Nanobody substitutions against a RelE/ParE family toxin

The surface this nanobody covers runs from a strand near the target's N-terminus across neighboring helices, where hydrophobic side chains lie among polar ones. The target is a type II toxin-antitoxin system RelE/ParE family toxin from Lactiplantibacillus nangangensis. All structures and outcomes here come from a prediction model, not from measurement, and real binding may differ.

Target sequence: MYAITSYSAQSDYDEIALFFTRLSQSHQQADVALMRKITHQLNLLAELAPQLGMPHSKKLKGLRYSLYELRPIPERIFYTITTDNQIILLHHYTKRQNKTNSRQIKTAIRHYDVWLKRKEFLQ

Starting nanobody: QVQLQESGGGLVQPGGSLRLSCAASGFNFDFFDMRWYRQAPGEEREFVAFISNSGSSTNYADSVKGRFTISRDNGKNTLYLQMNSLKPEDTAVYFCVARLLENFPSWGQGTQVTVSS

Here is the predicted structure of the unmutated complex.
């Protein structure tokens, strides 16, 4: 079983945790439904990663890291799997078009670069 | 804001029973897997029991298996721990925990359970 954590910026800003907190406190039907999808997919991810696939997750191609996209439609949550059976949620966004948003992928990669530097320094 | 409040602790003789409650507020309780942990004086926090968000899956530490039962009532936003056949080594502060992310748990304040003659 994989442990799931989220990336936080140096300022203790954790966009994933704030997003989940907002959804978990909402009474709006769309937010409740989205949070149910997210919790279901996180449970599957903790159990089955890296073997989790469509429709819940896909591996992104052509990148310098093994990067995955969790798909609680219409949201996307980028994550990677580390060697210590840890999953890092790196970035989320709402997908408004069927086109892959390269800017969002670059953000996730930047977050993972920062996370890797912190891990190297602390070890 | 997320709040978890435990109750139902106290002093009980060996072989006795207690039922702990954890009242949740400030969030949609039924989204979260819930856990009980305990901490004896001078020791690290120890896992006790797990229940999934729907209540369909449970897991227990070997030291309490067969004696403790975790349950939840999502209609009342409450988590429970039924503790039977209590032993002196069960003496600890008991905490409920809501966790979706490893680095972002929500802990209760804790309730004291003392098992003594």
């Amino acid at each position: 079983m994989y442990a799931i954590t989220s990336y936080s910026a140096q300022s203790d800003y954790d966009e994933i945790a704030l997003f989940f907190t907002r959804l978990s406190q909402s009474h709006q039907q769309a937010d409740v439904a989205l949070m149910r999808k997210i919790t279901h997919q996180l449970n599957l991810l903790a159990e089955l990663a890296p073997q989790l696939g469509m429709p819940h997750s896909k591996k992104l191609k052509g990148l310098r890291y093994s990067l995955y996209e969790l798909r609680p439609i219409p949201e996307r949550i980028f994550y990677t799997i580390t060697t210590d059976n840890q999953i890092i949620l790196l970035h989320h966004y709402t997908k408004r078009q069927n086109k892959t948003n390269s800017r969002q992928i670059k953000t996730a990669i930047r977050h993972y670069d920062v996370w890797l530097k912190r891990k190297e320094f602390l070890q | 804001q997320v709040q978890l409040q435990e109750s139902g602790g106290g002093l009980v003789q060996p072989g006795g029973s207690l039922r702990l409650s954890c009242a949740a507020s400030g969030f949609n309780f039924d989204f979260f897997d819930m856990r009980w942990y305990r901490q004896a004086p001078g020791e690290e926090r120890e896992f006790v029991a797990f229940i999934s968000n729907s209540g369909s899956s449970t897991n227990y530490a070997d030291s309490v298996k067969g004696r403790f039962t975790i349950s939840r009532d999502n209609g009342k936003n409450t988590l429970y721990l039924q503790m039977n056949s209590l032993k002196p080594e069960d003496t600890a502060v008991y905490f409920c925990v809501a966790r979706l992310l490893e680095n972002f748990p929500s802990w209760g304040q804790g309730t004291q359970v003392t098992v003594s003659s």

Numbering is sequential along each chain and follows no antibody scheme. At the start, the nanobody's CDR1 loop lies against the target's Ser24, Val32, Met35 and Arg36. CDR3 covers the target's Ala17 and Phe20 and forms hydrogen bonds along its strand from Ile4 to Ser6. Every substitution is in the nanobody, and each design is compared with the parent sequence, meaning the best one so far.

Q: What happens with F31N in CDR1 and F104L in CDR3?

A: The predicted effect is negative. In the parent, Phe31 rests against the target's Ser24, Val32, Met35 and Arg36, and Phe104 against its Ala17. The new design cannot be placed reliably on the target. A small polar asparagine probably replaces the broad ring at 31 poorly, though this pair does not separate the two substitutions.

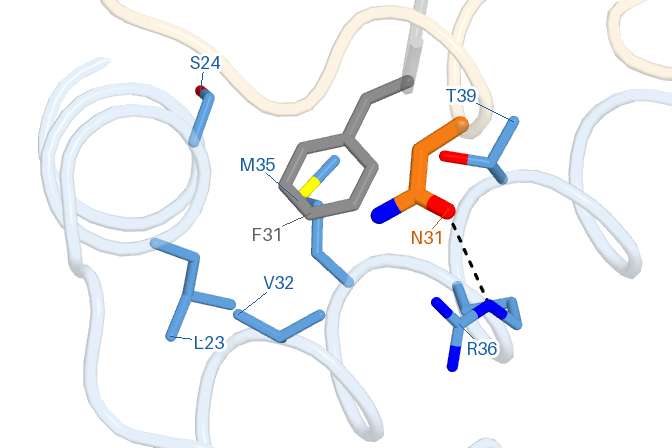
F31N near the target's Ser24, Val32, Met35 and Arg36, with the old side chain in gray, the new one in orange and target residues in blue. Only one of the repeated predictions is pictured each time, with dashes for its possible hydrogen bonds; a bond that most other predictions lack is treated as absent in the text.

Q: How do F31V and, in CDR3, E102I fare?

A: This design scores below the parent. Val31 still reaches the target's Met35 and Arg36 but loses its Ser24 and Val32. Ile102 keeps the backbone hydrogen bond to the target's Ile4 and packs on its Ala3 instead. Valine may be too short for its site, but either substitution could contribute.

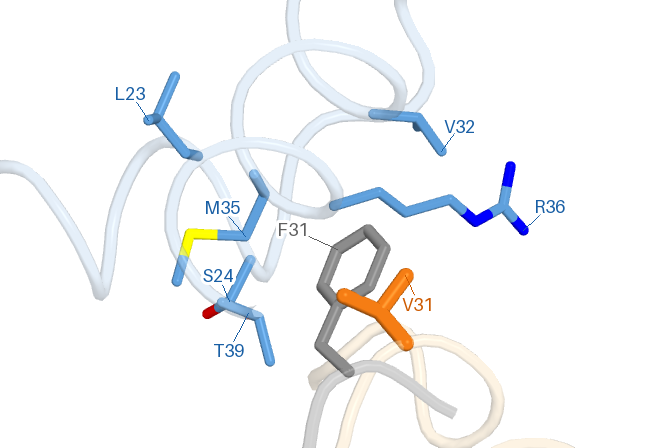
F31V with the target's Ser24, Val32, Met35 and Arg36.

Q: What does E102P do alone?

A: It is predicted to destabilize the complex greatly. Glu102 pairs backbone to backbone with the target's Ile4, whereas the proline design has no dependable binding position. Proline lacks a backbone NH and restricts the chain's shape, which likely disrupts that pairing.

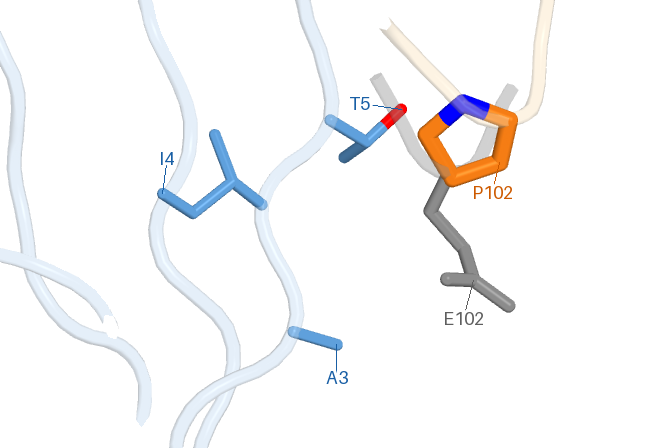
E102P beside the target's Ala3, Ile4 and Thr5.

Q: What about N28S and D33L, both in CDR1?

A: The nanobody is predicted to bind more weakly. Asn28 hydrogen-bonds to the backbone of the target's Ser24 and Ser26, while Asp33 has no consistent partner. The model leaves the new complex uncertain. Serine may be too short to keep those bonds, but an effect of Leu33 cannot be excluded.

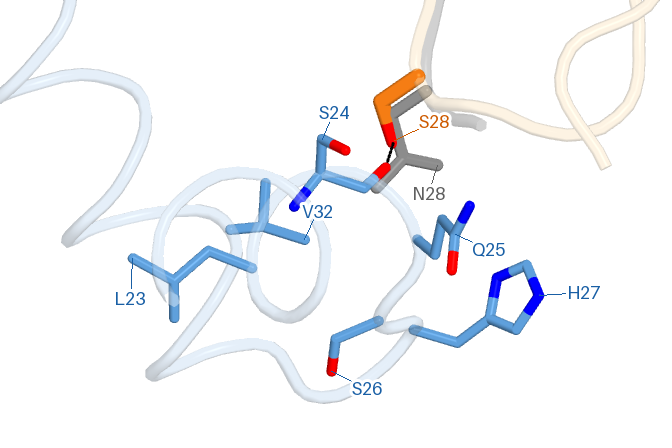
N28S near the target's Ser24, Gln25 and Ser26.

Q: What if G26Y in CDR1 is paired with F104L?

A: The design scores above the starting nanobody and becomes the parent sequence. Tyr26 only grazes the target's Gln25, as glycine did, and Leu104 takes over the contact with its Ala17. Elsewhere, Phe31 adds the target's Thr39, and Leu101 trades the target's Ala17 for its Ile4 and Leu89. Better seating of CDR3 may explain the gain, though neither substitution is isolated. Since Leu104 is accepted here, F31N looks the likelier cause of the first design's loss.

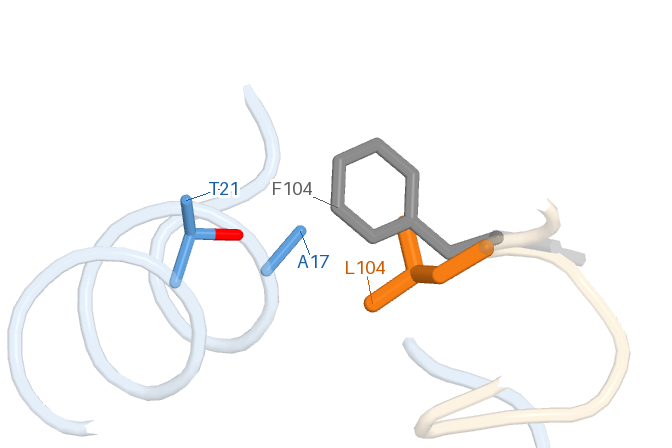
F104L with the target's Ala17 and Thr21.

Q: How does F31Y compare?

A: Its predicted effect is negative. Tyr31 keeps the target's Ser24, Met35 and Arg36, but exchanges packing on its Val32 for a hydrogen bond to that residue's backbone and loses its Thr39. Together with the asparagine and valine designs, this suggests a site that prefers a large, wholly nonpolar ring.

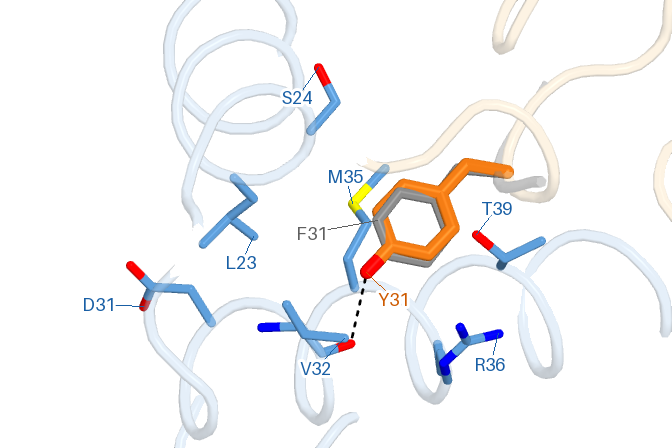
F31Y among the target's Ser24, Val32, Met35, Arg36 and Thr39.

Q: What comes of N53T in CDR2 with L100A in CDR3?

A: Predicted binding is much weaker. In the parent, Asn53 hydrogen-bonds to the target's Asn43, and Leu100 lies against its Phe20 and Met35. No reliable arrangement emerges for the new design. Alanine would leave that hydrophobic patch largely uncovered and threonine may miss the bond, so both are plausible causes.

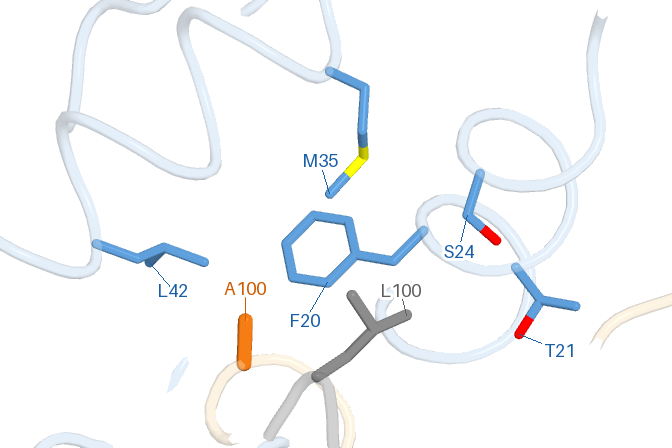
L100A near the target's Phe20, Met35 and Leu42.

Q: And L100T with N103Q, both in CDR3?

A: This pair scores far below the parent, and its placement on the target is uncertain. Threonine offers the target's Phe20 and Met35 less nonpolar surface than Leu100 does. Glutamine lengthens Asn103, which hydrogen-bonds to the target's Ser6 and Asp14. Either change could spoil the loop's fit.

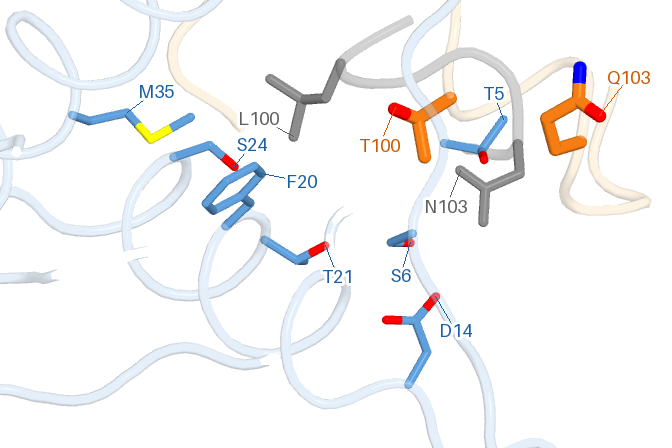
L100T and N103Q, overlaid on the earlier design's pose, with the target's Ser6, Asp14, Phe20 and Met35.

Q: What follows from Y26G, a return to glycine, with R99Q in CDR3?

A: The predicted effect is positive, and both substitutions pass into the parent sequence. Position 26 still only brushes the target's Gln25, and neither arginine nor glutamine at 99 has a steady partner. Asn103 regains a hydrogen bond to the target's Thr5, while Asp30 loses its salt bridge to the target's Arg36. These contacts do not clearly explain the gain, but it requires neither Tyr26 nor that salt bridge.

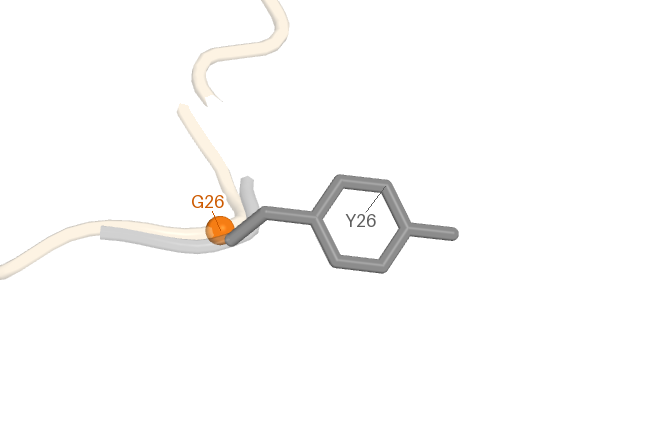
Y26G, with no target residue close enough to be drawn.

Q: How do F27Y and F32M in CDR1 perform?

A: They are predicted to destabilize the complex strongly. Phe27 is only in marginal contact, and Tyr27 settles against the target's Gln25. Met32, however, gives up the contact Phe32 makes with the target's Ser24, and Leu100 loses the target's Met35. One or both phenylalanines may help hold the loops in shape.

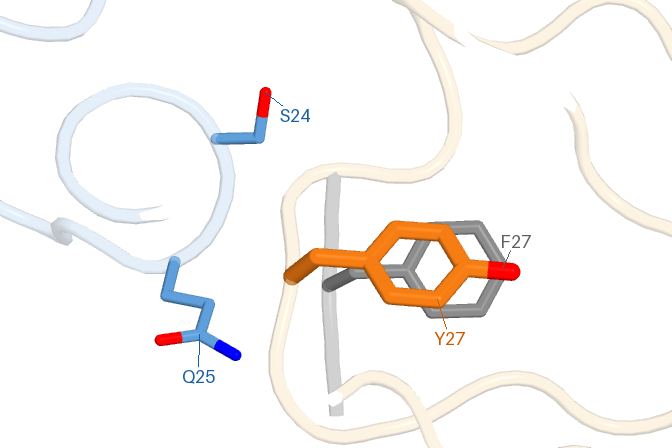
F27Y beside the target's Ser24 and Gln25.

Q: What is the result of L101I and L104Y in CDR3?

A: The nanobody is expected to bind more weakly. Ile101 keeps the target's Ile4 and Phe20 but touches its Ser6 in place of Leu89. Tyr104 retains the target's Ala17 and adds a hydrogen bond to its Asp14, while Asn103 loses its bond to the target's Thr5. The new bond may not make up for these losses, and the two substitutions cannot be judged separately.

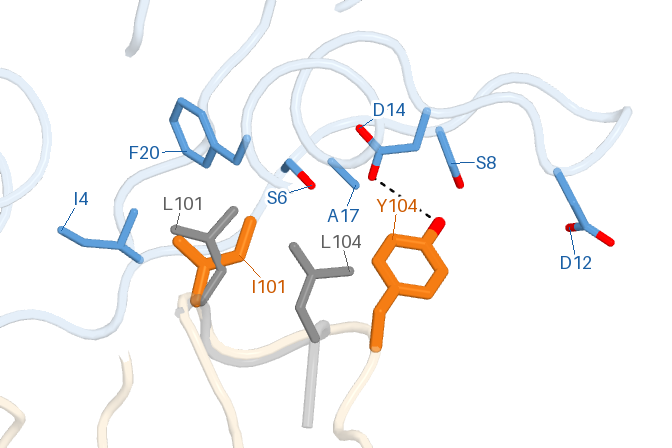
L101I and L104Y with the target's Ile4, Ser6, Asp14, Ala17 and Phe20.

Q: Where do N53Q and E102T leave the design?

A: It scores well below the parent. Gln53 loses the hydrogen bond to the target's Asn43 and hardly meets the surface. Thr102 keeps the backbone pairing with the target's Ile4 and adds hydrogen bonds to its Ile4 and Thr5. The lost bond at 53 is a possible cause, although threonine could also carry a cost that its contacts do not show.

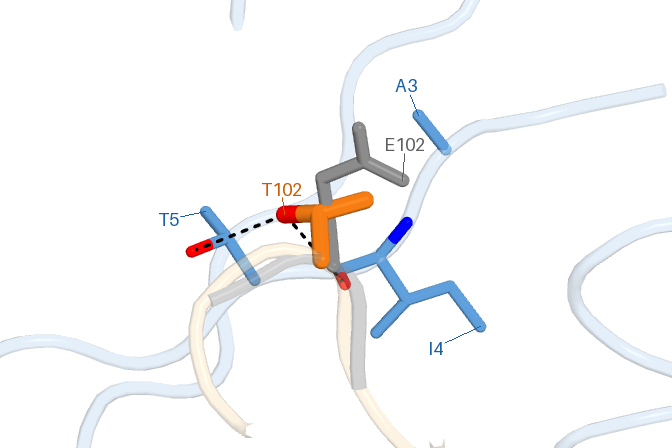
E102T along the target's Ala3, Ile4 and Thr5.

Q: What happens when F31R is combined with N53E?

A: The predicted effect is strongly negative, and the model finds no convincing complex. Arginine replaces the ring over the target's Val32 and Met35 and would bring positive charge close to its Arg36. Glutamate replaces the amide that bonds to the target's Asn43. Both changes could plausibly contribute.

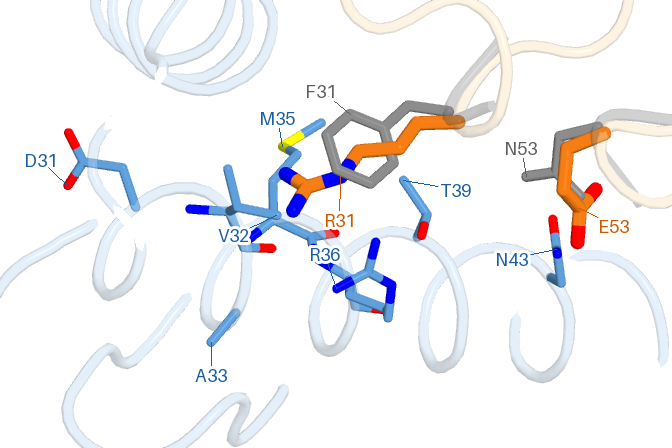
F31R and N53E, overlaid on the earlier design's pose, with the target's Val32, Met35, Arg36 and Asn43.

Q: What does P105K in CDR3 do?

A: It is predicted to stabilize the complex and is kept in the parent sequence. Neither proline nor lysine has a lasting contact with the target, but Glu102 now packs against the target's Ala3 and Ile4. The benefit is probably indirect, perhaps because removing proline lets the loop settle against the strand.

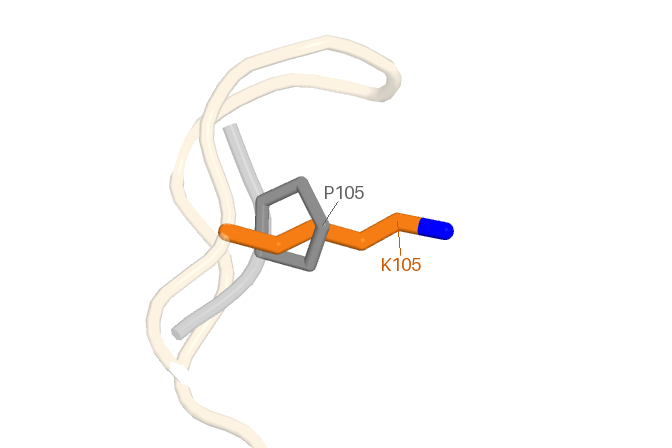
P105K, with no target residue near enough to be shown.

Q: How does N103D fare?

A: This design is predicted to bind more weakly. Asn103 hydrogen-bonds to the target's Thr5, Ser6 and Asp14. Of those bonds, Asp103 keeps only the one to the Ser6 backbone, and it puts negative charge near the target's Asp14. The shape is nearly unchanged, so repulsion and the loss of the amide donor are likely reasons.

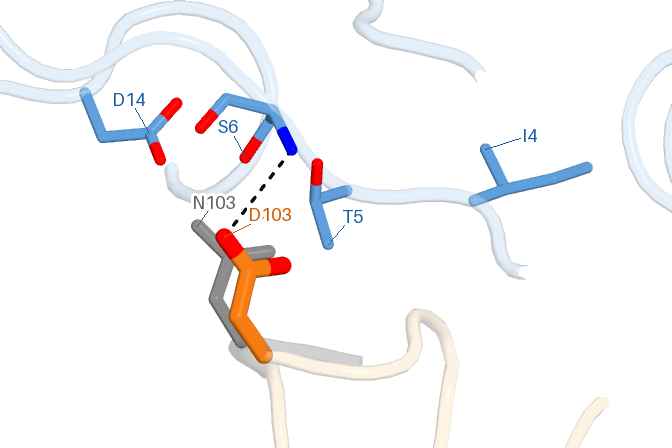
N103D with the target's Thr5, Ser6 and Asp14.

Q: What about L101H?

A: It scores far below the parent. Leu101 sits among the target's Ile4, Phe20 and Leu89, and with histidine the nanobody's position becomes uncertain. A rigid polar ring probably suits this hydrophobic pocket poorly in both shape and chemistry.

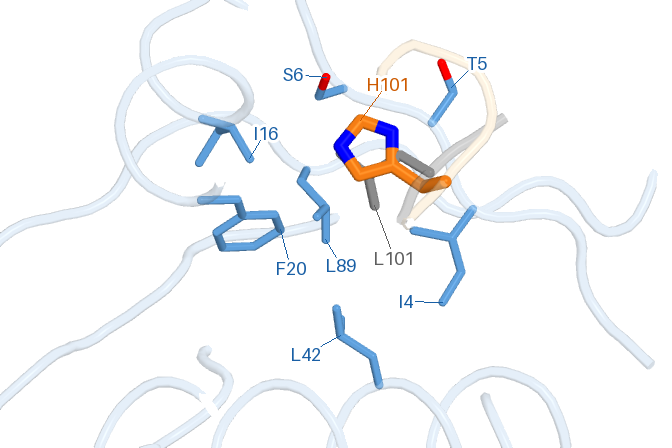
L101H among the target's Ile4, Phe20 and Leu89.

Q: How do L101T and N103T act together?

A: Their predicted effect is large and negative. Thr101 touches the target's Ile4 and Phe20 but, like isoleucine before it, misses its Leu89. Thr103 keeps the bonds to the target's Ser6 and loses those to its Thr5 and Asp14. Both side chains may be too short, though their shares of the loss are unknown.

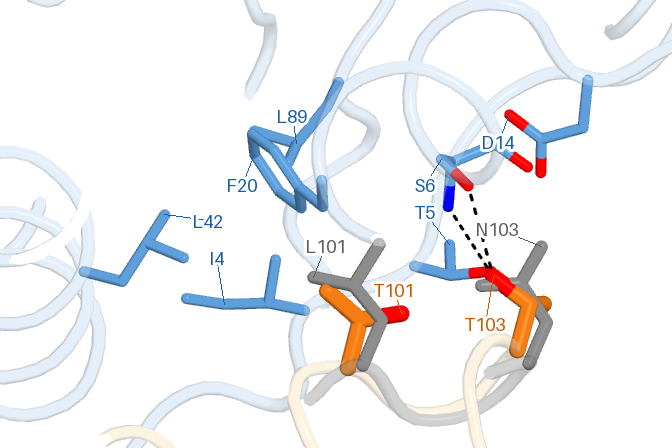
L101T and N103T with the target's Ile4, Thr5, Ser6, Asp14, Phe20 and Leu89.

Q: What does N103Q do on its own?

A: Much weaker binding is predicted. Gln103 still bonds to the target's Ser6 and Asp14 but no longer to its Thr5, and Leu101 loses the target's Leu89. The longer side chain may nudge the loop out of place. With the aspartate and threonine designs, this suggests that both the length and the amide of asparagine matter.

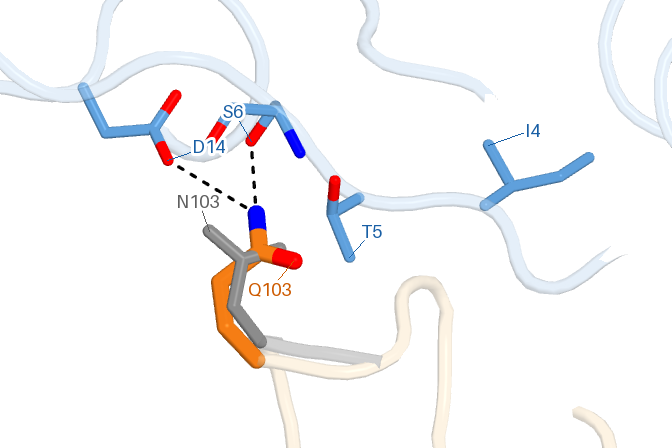
N103Q beside the target's Thr5, Ser6 and Asp14.

The best design overall is the one that introduces P105K. It differs from the start by R99Q, F104L and P105K, scores far above it, and has a confidently predicted interface.

Final nanobody: QVQLQESGGGLVQPGGSLRLSCAASGFNFDFFDMRWYRQAPGEEREFVAFISNSGSSTNYADSVKGRFTISRDNGKNTLYLQMNSLKPEDTAVYFCVAQLLENLKSWGQGTQVTVSS

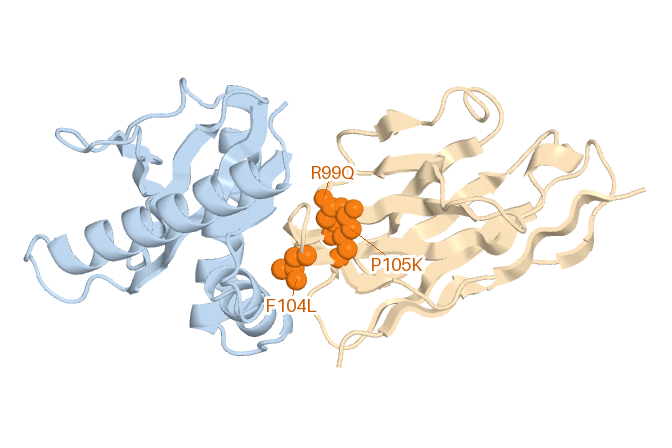
The whole final complex, with the target in pale blue, the nanobody in pale orange and the side chains that differ from the start as orange spheres.

Against this target, the predictions favor nonpolar side chains on the hydrophobic patches: Phe31 over the target's Val32 and Met35, Leu100 on its Phe20 and Met35, and Leu101 among its Ile4, Phe20 and Leu89. Along the strand, they favor Glu102 pairing through its backbone with the target's Ile4, and Asn103 bonding to the target's Thr5, Ser6 and Asp14. With less certainty, because these positions change only in pairs, they favor Asn28 and Phe32 at the target's Ser24, Asn53 at its Asn43, and Leu104 on its Ala17.

The predictions disfavor smaller or more polar side chains at 31, 100 and 101, proline at 102, and negative charge or extra length at 103. Added hydrogen bonds do not by themselves mark a better design. The modelled gains come with the main contact residues intact and the edges of CDR3 changed, including positions 99 and 105, which make no steady contact with the target.